The starting design was a 73-residue helical minibinder against ClpC1, the ATP-binding subunit of the actinomycete Clp protease.

Target sequence: MGVTKQAAQKKFVPKASDDAPMDASQGFSRFTPRARNVVVVSQNEAHRLRSTAISPAHLVLGLLAQPDSLGYRFLAAQGPSADEIREAALAVTGPTLDADAEQAPLIPFDAAARKALELTFREALRLGHDYAGTEHVLLALLENENGDGLLTSLGVTKARVEADLVAALDLS

Starting binder: LIFYYEIEKMSREERLENIKKLKEKYKDELTEDGRKELENAEKASDKEVKEYLKDLVNHEAIDALEKSPNFKL

Structure prediction before any mutation:
């Protein structure tokens, strides 16, 4: 995490114990602050758009809102501009409520978004990390697309993103 | 729950009122530095007040998601 995000994180005591598992059973306790912000932005975007569920496209919108994060930087390095990615994501956010329908304050994740969040933990574990960052969210989204999806259609590949991530970690 | 687009529409006074509410709601989860920073919110710039509220709103959103049986991972 960047220095500025660590300062924001110091405002709250960590919720989970140090031995919390790297899986979905403990919610977002292993997510970095920026990875949690991806989730919060996805909820905000779904609410603003009146989406019936949070999709992988809303998680992509969340990544675009974290410009200081590794996940954003690796995504932005793949060719498409942030505006092109945003436009593509907005085109596939899925069904919306009728204008006069009551909107729930918490919008559920759809099956694909839930799988992407679960895969985020698996990607962190596969790389030997005890945290789930925005870079792992990005890798998980690409893994979940399995070569057919929003990011893949823009020419973003898991292989290139992972190569960039591994190179960056070797330098740190 | 307060959403980011609502924060942008609030007056400074409304933001400070919500900071006070959320600070009290989560007082046992604040570090000493967090408590001191939020105690001085009335003296902070408009930009800082907005950032303080956003931090608290983010915390509340994650808290709500983790407590909801339908949103648990």
């Amino acid at each position: 995490m960047g220095v500025t995000k660590q300062a924001a994180q110091k405002k709250f005591v960590p919720k989970a114990s140090d031995d919390a598992p790297m899986d979905a059973s403990q919610g977002f306790s292993r997510f970095t602050p920026r990875a949690r912000n991806v989730v919060v932005v996805s909820q905000n975007e779904a609410h603003r758009l009146r989406s019936t569920a949070i999709s992988p496209a809303h998680l992509v919108l969340g990544l675009l809102a974290q410009p200081d994060s590794l996940g954003y930087r690796f995504l932005a390095a793949q060719g498409p501009s942030a505006d092109e990615i945003r436009e593509a994501a907005l085109a596939v956010t899925g069904p919306t409520l009728d204008a006069d329908a009551e909107q729930a304050p918490l919008i559920p994740f759809d099956a694909a978004a839930r799988k992407a969040l679960e895969l985020t933990f698996r990607e962190a574990l596969r790389l030997g990390h005890d945290y789930a960052g925005t870079e792992h969210v990005l890798l998980a989204l690409l893994e979940n697309e399995n070569g057919d999806g929003l990011l893949t259609s823009l020419g973003v590949t898991k292989a290139r993103v992972e190569a960039d991530l591994v190179a960056a970690l070797d330098l740190s | 729950l307060i959403f980011y687009y609502e924060i942008e529409k609030m007056s400074r006074e409304e933001r400070l009122e919500n900071i006070k509410k959320l600070k009290e709601k989560y007082k046992d989860e604040l570090t000493e530095d967090g408590r001191k920073e939020l105690e001085n919110a009335e003296k902070a710039s408009d930009k800082e007040v907005k950032e303080y509220l956003k931090d608290l709103v983010n915390h509340e959103a994650i808290d709500a998601l983790e407590k909801s049986p339908n949103f648990k991972l």

The binder's fourth helix lay across target Phe28, Val40 and Leu106. Its N-terminus rested against target Asn44 and His47, while its middle cradled the target's Lys11–Val13 loop. All structures and binding changes here came from a prediction model's assessment of each interface, with nothing measured. Substituted residues always belong to the binder, and the residues they contact to the target.

## Mutant 1: Glu66Thr

Glu66 formed a salt bridge with Lys15, packed against Gly27 and Phe28, and hydrogen-bonded to the Phe28 backbone. Glu66Thr was predicted to disfavor binding and was dropped. Threonine only grazed Phe28, probably being too short to reach its backbone.

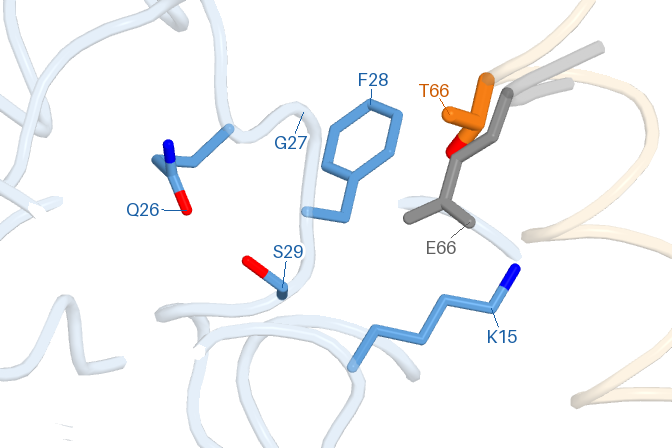
Glu66Thr near target Lys15 and Phe28, with the old side chain gray, the new one orange and target residues blue. These views use one predicted model apiece and draw its polar contacts as dashes; the discussion ignores those that don't recur across predictions.

## Mutant 2: Asn70Ser

Asn70, in the binder's tail, brushed Arg114. Asn70Ser was expected to raise affinity and became the working design. Serine packed against Pro108, perhaps because a smaller side chain let the tail settle closer. Binder Leu1 also gained Pro105, and binder Tyr4 gained Asn37.

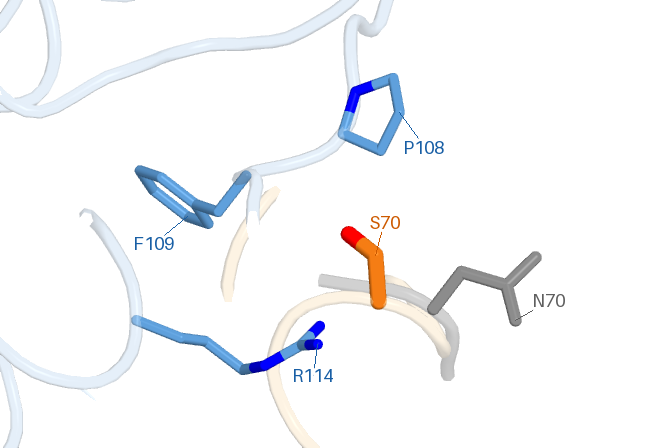
Asn70Ser near target Pro108, Phe109 and Arg114.

## Mutant 3: His59Gly

His59, on the fourth helix, packed against Phe12. Once His59Gly was introduced, predicted binding became far weaker, and it was discarded. No reliable pose emerged. Glycine likely both uncovered Phe12 and loosened the helix.

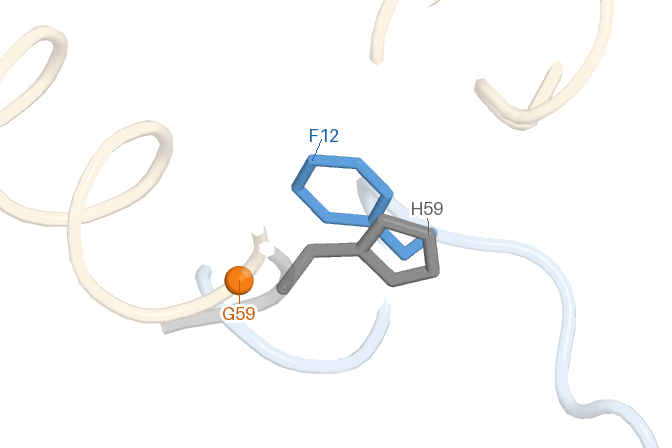
His59Gly beside target Phe12.

## Mutant 4: Tyr4Thr + Tyr5Ser + Asp33Ser

Tyr4 lay along Asn37, Val40, Val41 and Asn44, Tyr5 engaged His47 and Arg48, and Asp33 grazed Gln9. This mutant was predicted to bind less avidly than the working design and was dropped. Thr4 held only an Asn44 hydrogen bond, Ser5 lost contact, and Ser33 brushed Lys10. Lost aromatic cover on the target helix was a plausible cause, though no substitution was isolated.

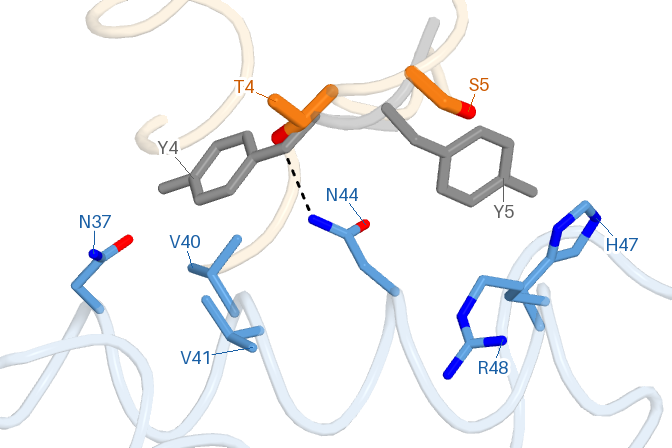
Tyr4Thr and Tyr5Ser along target Asn37, Val40, Asn44, His47 and Arg48.

## Mutant 5: Glu29Ala

Glu29 shared a backbone-to-backbone hydrogen bond with Val13. Glu29Ala was flagged as probably indistinguishable from the working design, which stayed. Alanine made the same bond, suggesting the side chain contributed little.

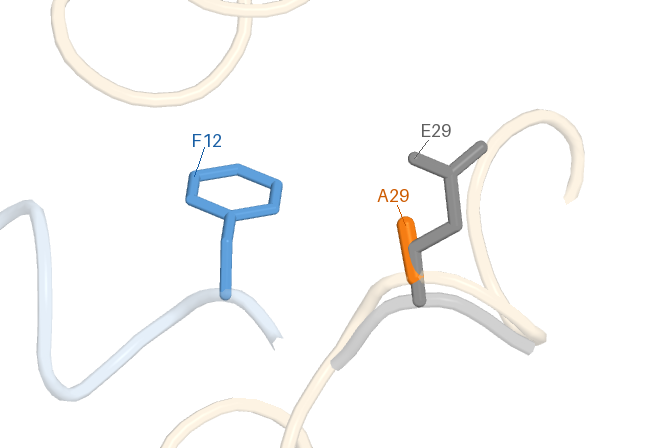
Glu29Ala near target Phe12.

## Mutant 6: Phe3Tyr + Glu13Lys + Ala61Thr

Phe3 packed against Asn44, His47 and Pro105, Ala61 touched Val40, and Glu13 had no stable partner. Together, these substitutions raised predicted affinity, and all were carried forward.

Tyr3 kept the ring packing and added hydrogen bonds to His47 and the Pro105 backbone. Thr61 reached Gln43 as well as Val40, while Lys13 stayed off the interface. Mutant 2's extra Leu1 and Tyr4 contacts disappeared. Either new hydroxyl-bearing residue might have suited this partly polar surface.

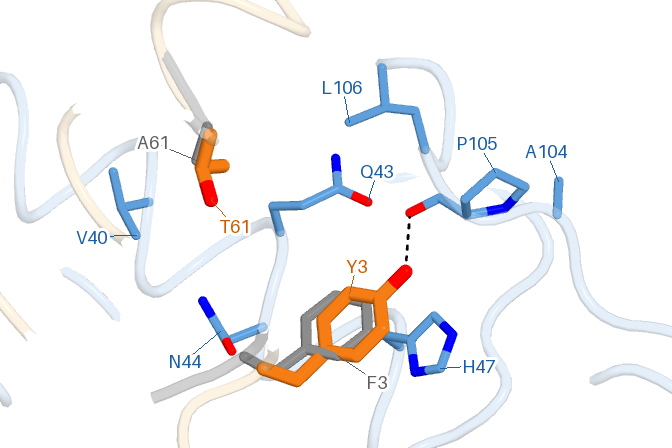
Phe3Tyr and Ala61Thr near target Val40, Gln43, His47 and Pro105.

## Mutant 7: Glu66Leu

Glu66 still linked Lys15 and the Phe28 backbone. Glu66Leu disfavored binding in the model and was dropped. Leucine packed against Gly27 and Phe28 but made neither polar bond, and binder Ile62 lost Arg36. Packing alone apparently fell short here.

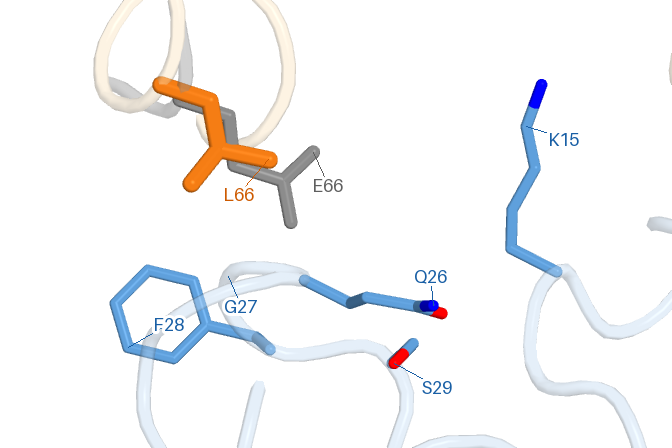
Glu66Leu near target Lys15, Gly27 and Phe28.

## Mutant 8: Tyr3Arg + Tyr5Ile + Lys72Arg

Tyr3 bridged Asn44, His47 and Pro105, Tyr5 engaged His47 and Arg48, and Lys72 brushed Arg114. The combination was expected to leave affinity intact and was not adopted. Arg3 retained His47 packing and the Pro105 backbone bond, Ile5 and Arg72 made no lasting contact, and binder Leu65 gained Phe28. Tyr5 thus looked dispensable, making Tyr4 the likelier suspect in mutant 4.

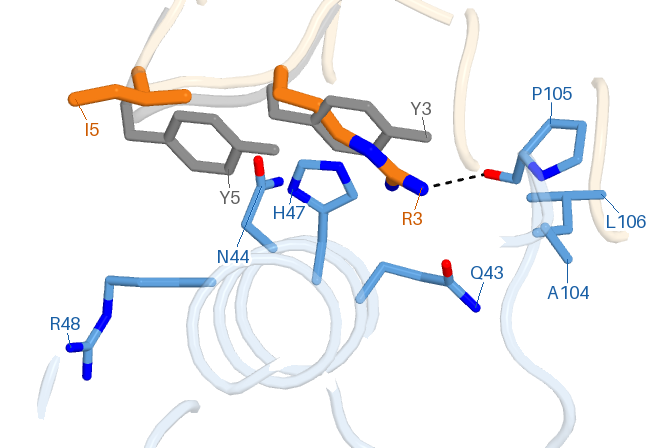
Tyr3Arg and Tyr5Ile near target His47, Arg48 and Pro105.

## Mutant 9: Ala64Tyr + Leu65Lys + Phe71Met

Ala64 and Leu65 packed against Leu106, and Phe71 against Phe28 and Phe109. With these substitutions, the design became a far weaker predicted binder and was discarded. The model found no dependable pose. Crowding by tyrosine, a lysine charge on a hydrophobic patch, or the missing Phe71 ring could each have contributed.

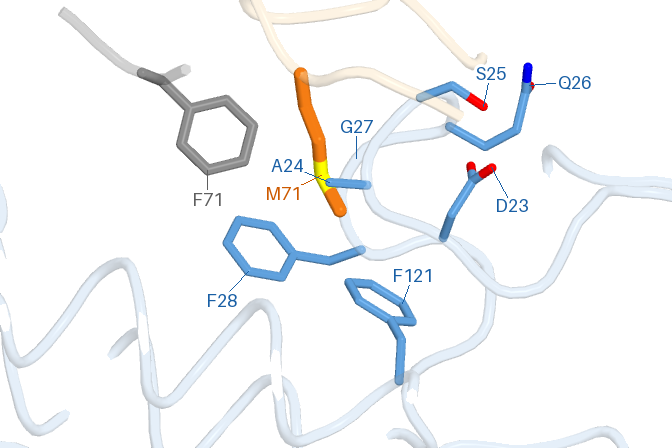
Phe71Met near target Gly27 and Phe28, with the variant overlaid on the earlier design's pose.

## Mutant 10: Asp63Glu

Asp63 by now only skimmed Lys15. The Asp63Glu mutant was predicted to bind about as well as the working design, which stayed. Glutamate also just skimmed Lys15, so the extra length apparently bought nothing. Elsewhere, binder Tyr26 and Ser70 gained contacts while binder Leu73 lost some.

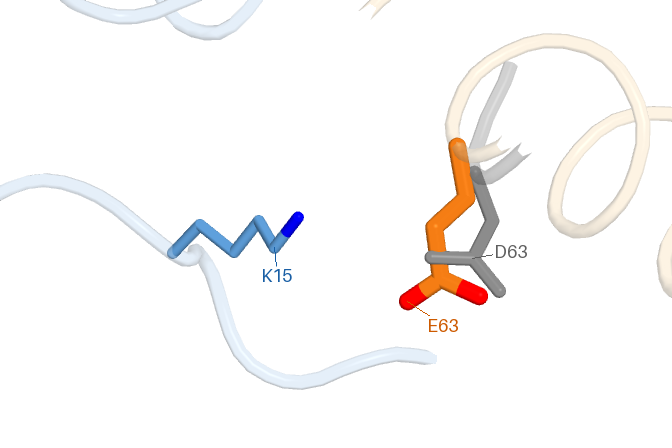
Asp63Glu beside target Lys15.

## Mutant 11: Tyr3Phe + Val57Ser + Thr61Ala

Tyr3 hydrogen-bonded to His47 and the Pro105 backbone, Thr61 touched Val40 and Gln43, and Val57 had no stable partner. This mutant was flagged as probably much looser and was dropped. Phe3 kept its packing without the hydrogen bonds, Ala61 lost Gln43, and Ser57 touched nothing consistently. Undoing part of mutant 6 plausibly hurt, but the contacts did not explain so large a drop.

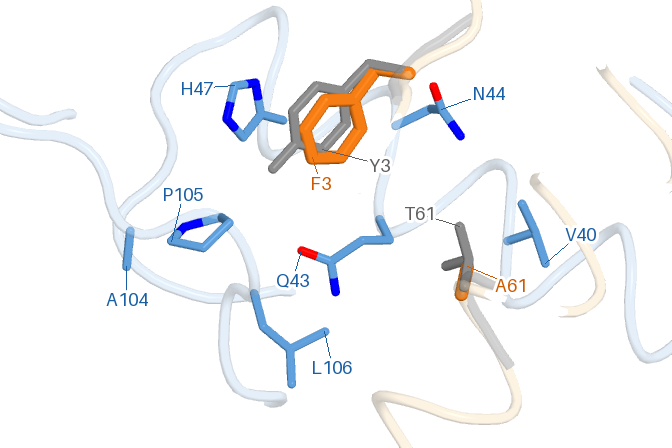
Tyr3Phe and Thr61Ala near target Val40, Gln43, His47 and Pro105.

## Mutant 12: Tyr3Ser + Asp33Met + Gly34Trp

Tyr3 sat against Asn44, His47 and Pro105, Asp33 was unengaged, and Gly34 brushed Lys11. These substitutions left predicted affinity essentially unchanged and were not kept. Ser3 barely reached Asn44, while Met33 packed against Gln9 and Trp34 against Lys11. Binder Glu37 lost its Lys11 salt bridge. Either the new packing offset the losses, or Tyr3 mattered less than its contacts suggested.

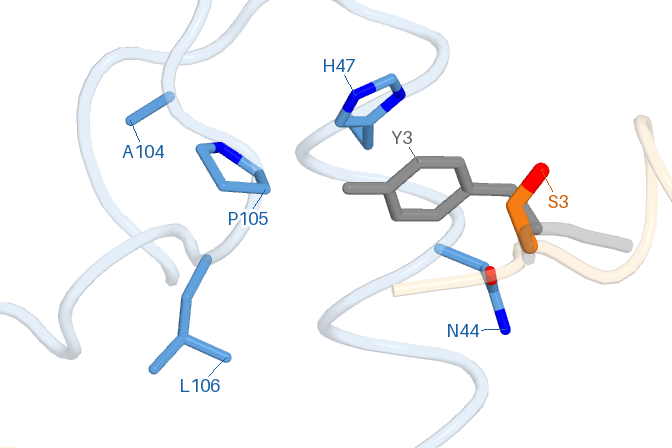
Tyr3Ser near target Asn44, His47 and Pro105.

## Mutant 13: Glu66His

Glu66 paired with Lys15 and bonded to the Phe28 backbone. Glu66His had a neutral influence on predicted binding, so glutamate stayed. Histidine gave up the salt bridge but kept the Phe28 packing and backbone bond. Threonine and leucine had both lacked that bond, suggesting it mattered more than the charge.

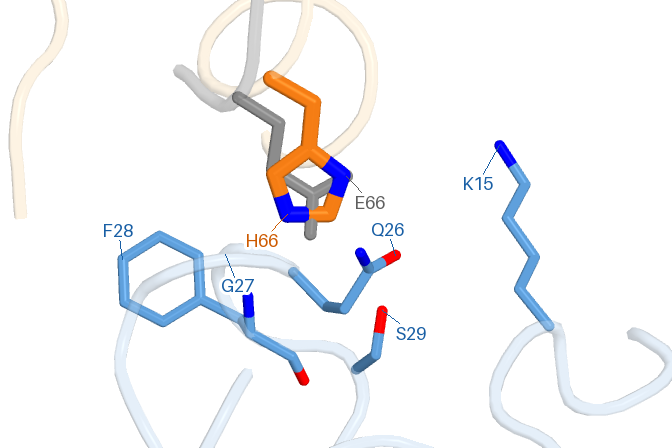
Glu66His near target Lys15 and Phe28.

## Mutant 14: Leu1Ser + Tyr52Phe + His59Phe

Leu1 packed against Leu106, Tyr52 grazed Lys11, and His59 rested on Phe12. The set was expected to lower affinity and was dropped. Ser1 lost contact, Phe52 still grazed Lys11, and Phe59 touched Phe12 and Lys15. Binder Tyr3 also lost its His47 hydrogen bond. The loosened N-terminus was one possible cause, but His59Phe could not be cleared.

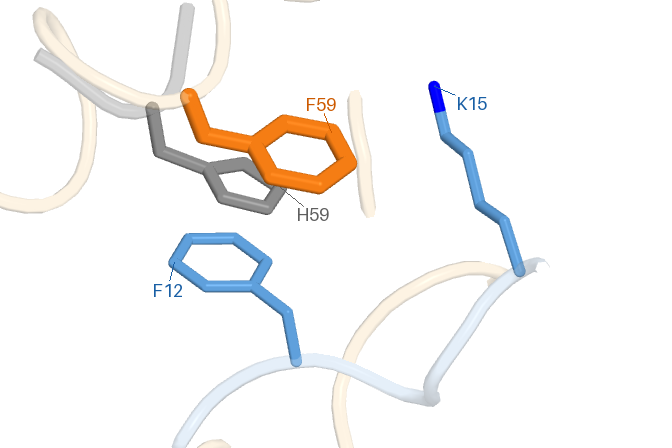
His59Phe beside target Phe12 and Lys15.

## Mutant 15: Asn58Trp

Asn58, on the fourth helix, hydrogen-bonded to Asn37 and touched Val40. Once Asn58Trp was introduced, modelled binding became far weaker, and it was discarded. Tryptophan packed against Phe28, Phe31, Arg36 and Val39, but the pose shifted, and the binder's N-terminus lost contacts with Pro105 and Leu106. The ring was probably too bulky for the original fit.

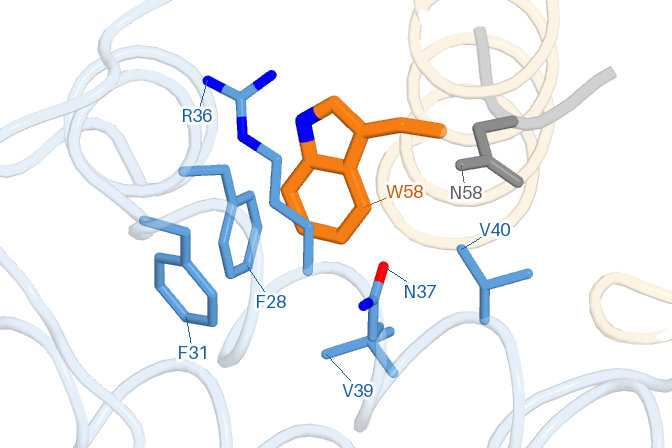
Asn58Trp among target Phe28, Phe31, Arg36, Asn37 and Val39.

## Mutant 16: Leu73Ile

The C-terminal Leu73 packed against Ala24, Arg114 and Leu117. The Leu73Ile mutant was predicted to bind just as the working design did and was not adopted. Isoleucine kept the same partners, so branching seemed unimportant here.

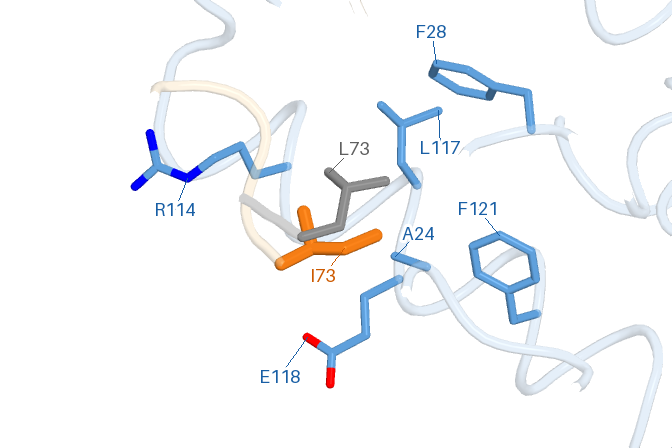
Leu73Ile near target Ala24, Arg114 and Leu117.

## Mutant 17: Gly34Phe + Leu65Met + Leu73Ile

Gly34 brushed Lys11, Leu65 touched Leu106, and Leu73 lay on Ala24, Arg114 and Leu117. The trio was flagged as probably no tighter or looser, and the working design stayed. Phe34 packed against Lys11 and Phe12, and Met65 added Val39, Val40 and Phe109. However, Ile73 only grazed Glu118, and binder Glu37 and Leu38 lost Lys11. Gains and losses may have cancelled.

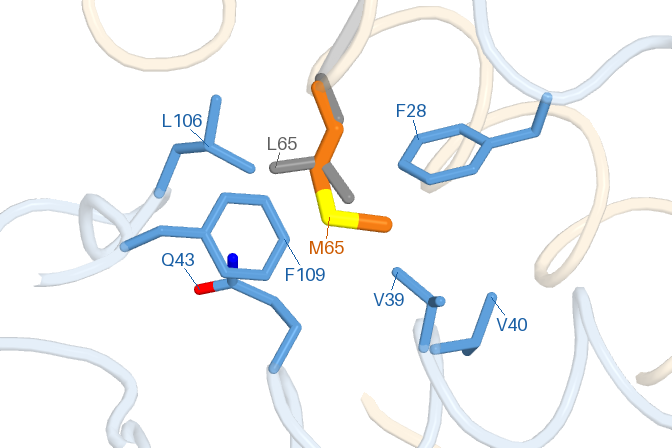
Leu65Met among target Val39, Val40, Leu106 and Phe109.

## Mutant 18: Val57Ser + Ile62Gln + Leu65Ile

Val57 was off the interface, Ile62 packed against Phe28, Arg36, Val39 and Val40, and Leu65 touched Leu106. These substitutions raised predicted affinity and were all kept.

Ser57 remained unengaged, Gln62 retained every partner except Val39, and Ile65 shifted onto Phe28, Val39, Gln43 and Phe109. Binder Tyr3 moved its hydrogen bond from His47 to Gln43. Better filling of the hydrophobic patch was a plausible reason, although no substitution was tested alone.

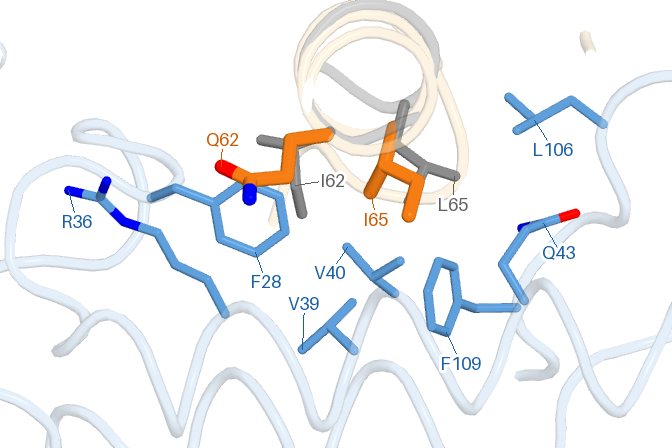
Leu65Ile and Ile62Gln among target Phe28, Arg36, Val39, Gln43 and Phe109.

## The final design

Mutant 18 was the best overall, carrying Phe3Tyr + Glu13Lys + Val57Ser + Ala61Thr + Ile62Gln + Leu65Ile + Asn70Ser. It was predicted to bind far better than the start, with a confidently modelled interface.

Final binder: LIYYYEIEKMSRKERLENIKKLKEKYKDELTEDGRKELENAEKASDKEVKEYLKDLSNHETQDAIEKSPSFKL

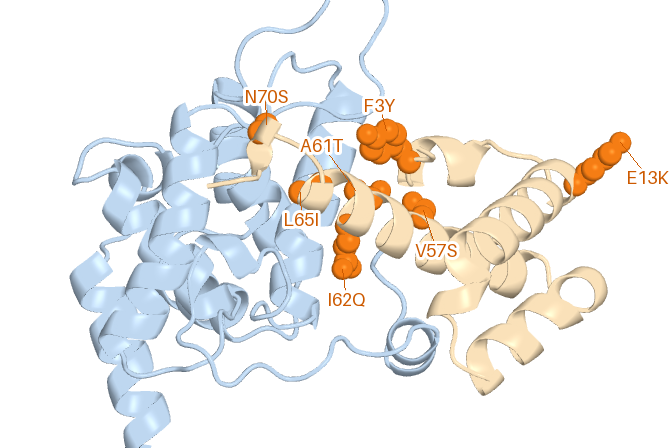
The final complex, with the target pale blue, the binder pale orange and side chains that differ from the start as orange spheres.

The predictions favored a binder whose fourth helix and tail covered the target's hydrophobic patch at Phe28, Val39, Val40 and Phe109. The best arrangement had an aliphatic residue at binder position 65, an aromatic at 71, and threonine and glutamine at 61 and 62, though these were only varied in combinations. Single substitutions gave firmer guidance: a small serine at 70, a compact polar residue at 58, histidine over glycine at 59 against target Phe12, and glutamate or histidine at 66 to hydrogen-bond to the target's Phe28 backbone.

At the edges, the favored design kept binder Tyr3 and Tyr4 against the target's Asn44 helix, and binder Thr31, Glu37 and Asp55 around target Lys11. Binder positions 29, 63 and 73 tolerated the changes tried. The predictions argued against tryptophan at 58, glycine at 59, threonine or leucine at 66, shrinking Tyr4 and Tyr5 together, and combining bulk at 64 with charge at 65 and loss of the ring at 71.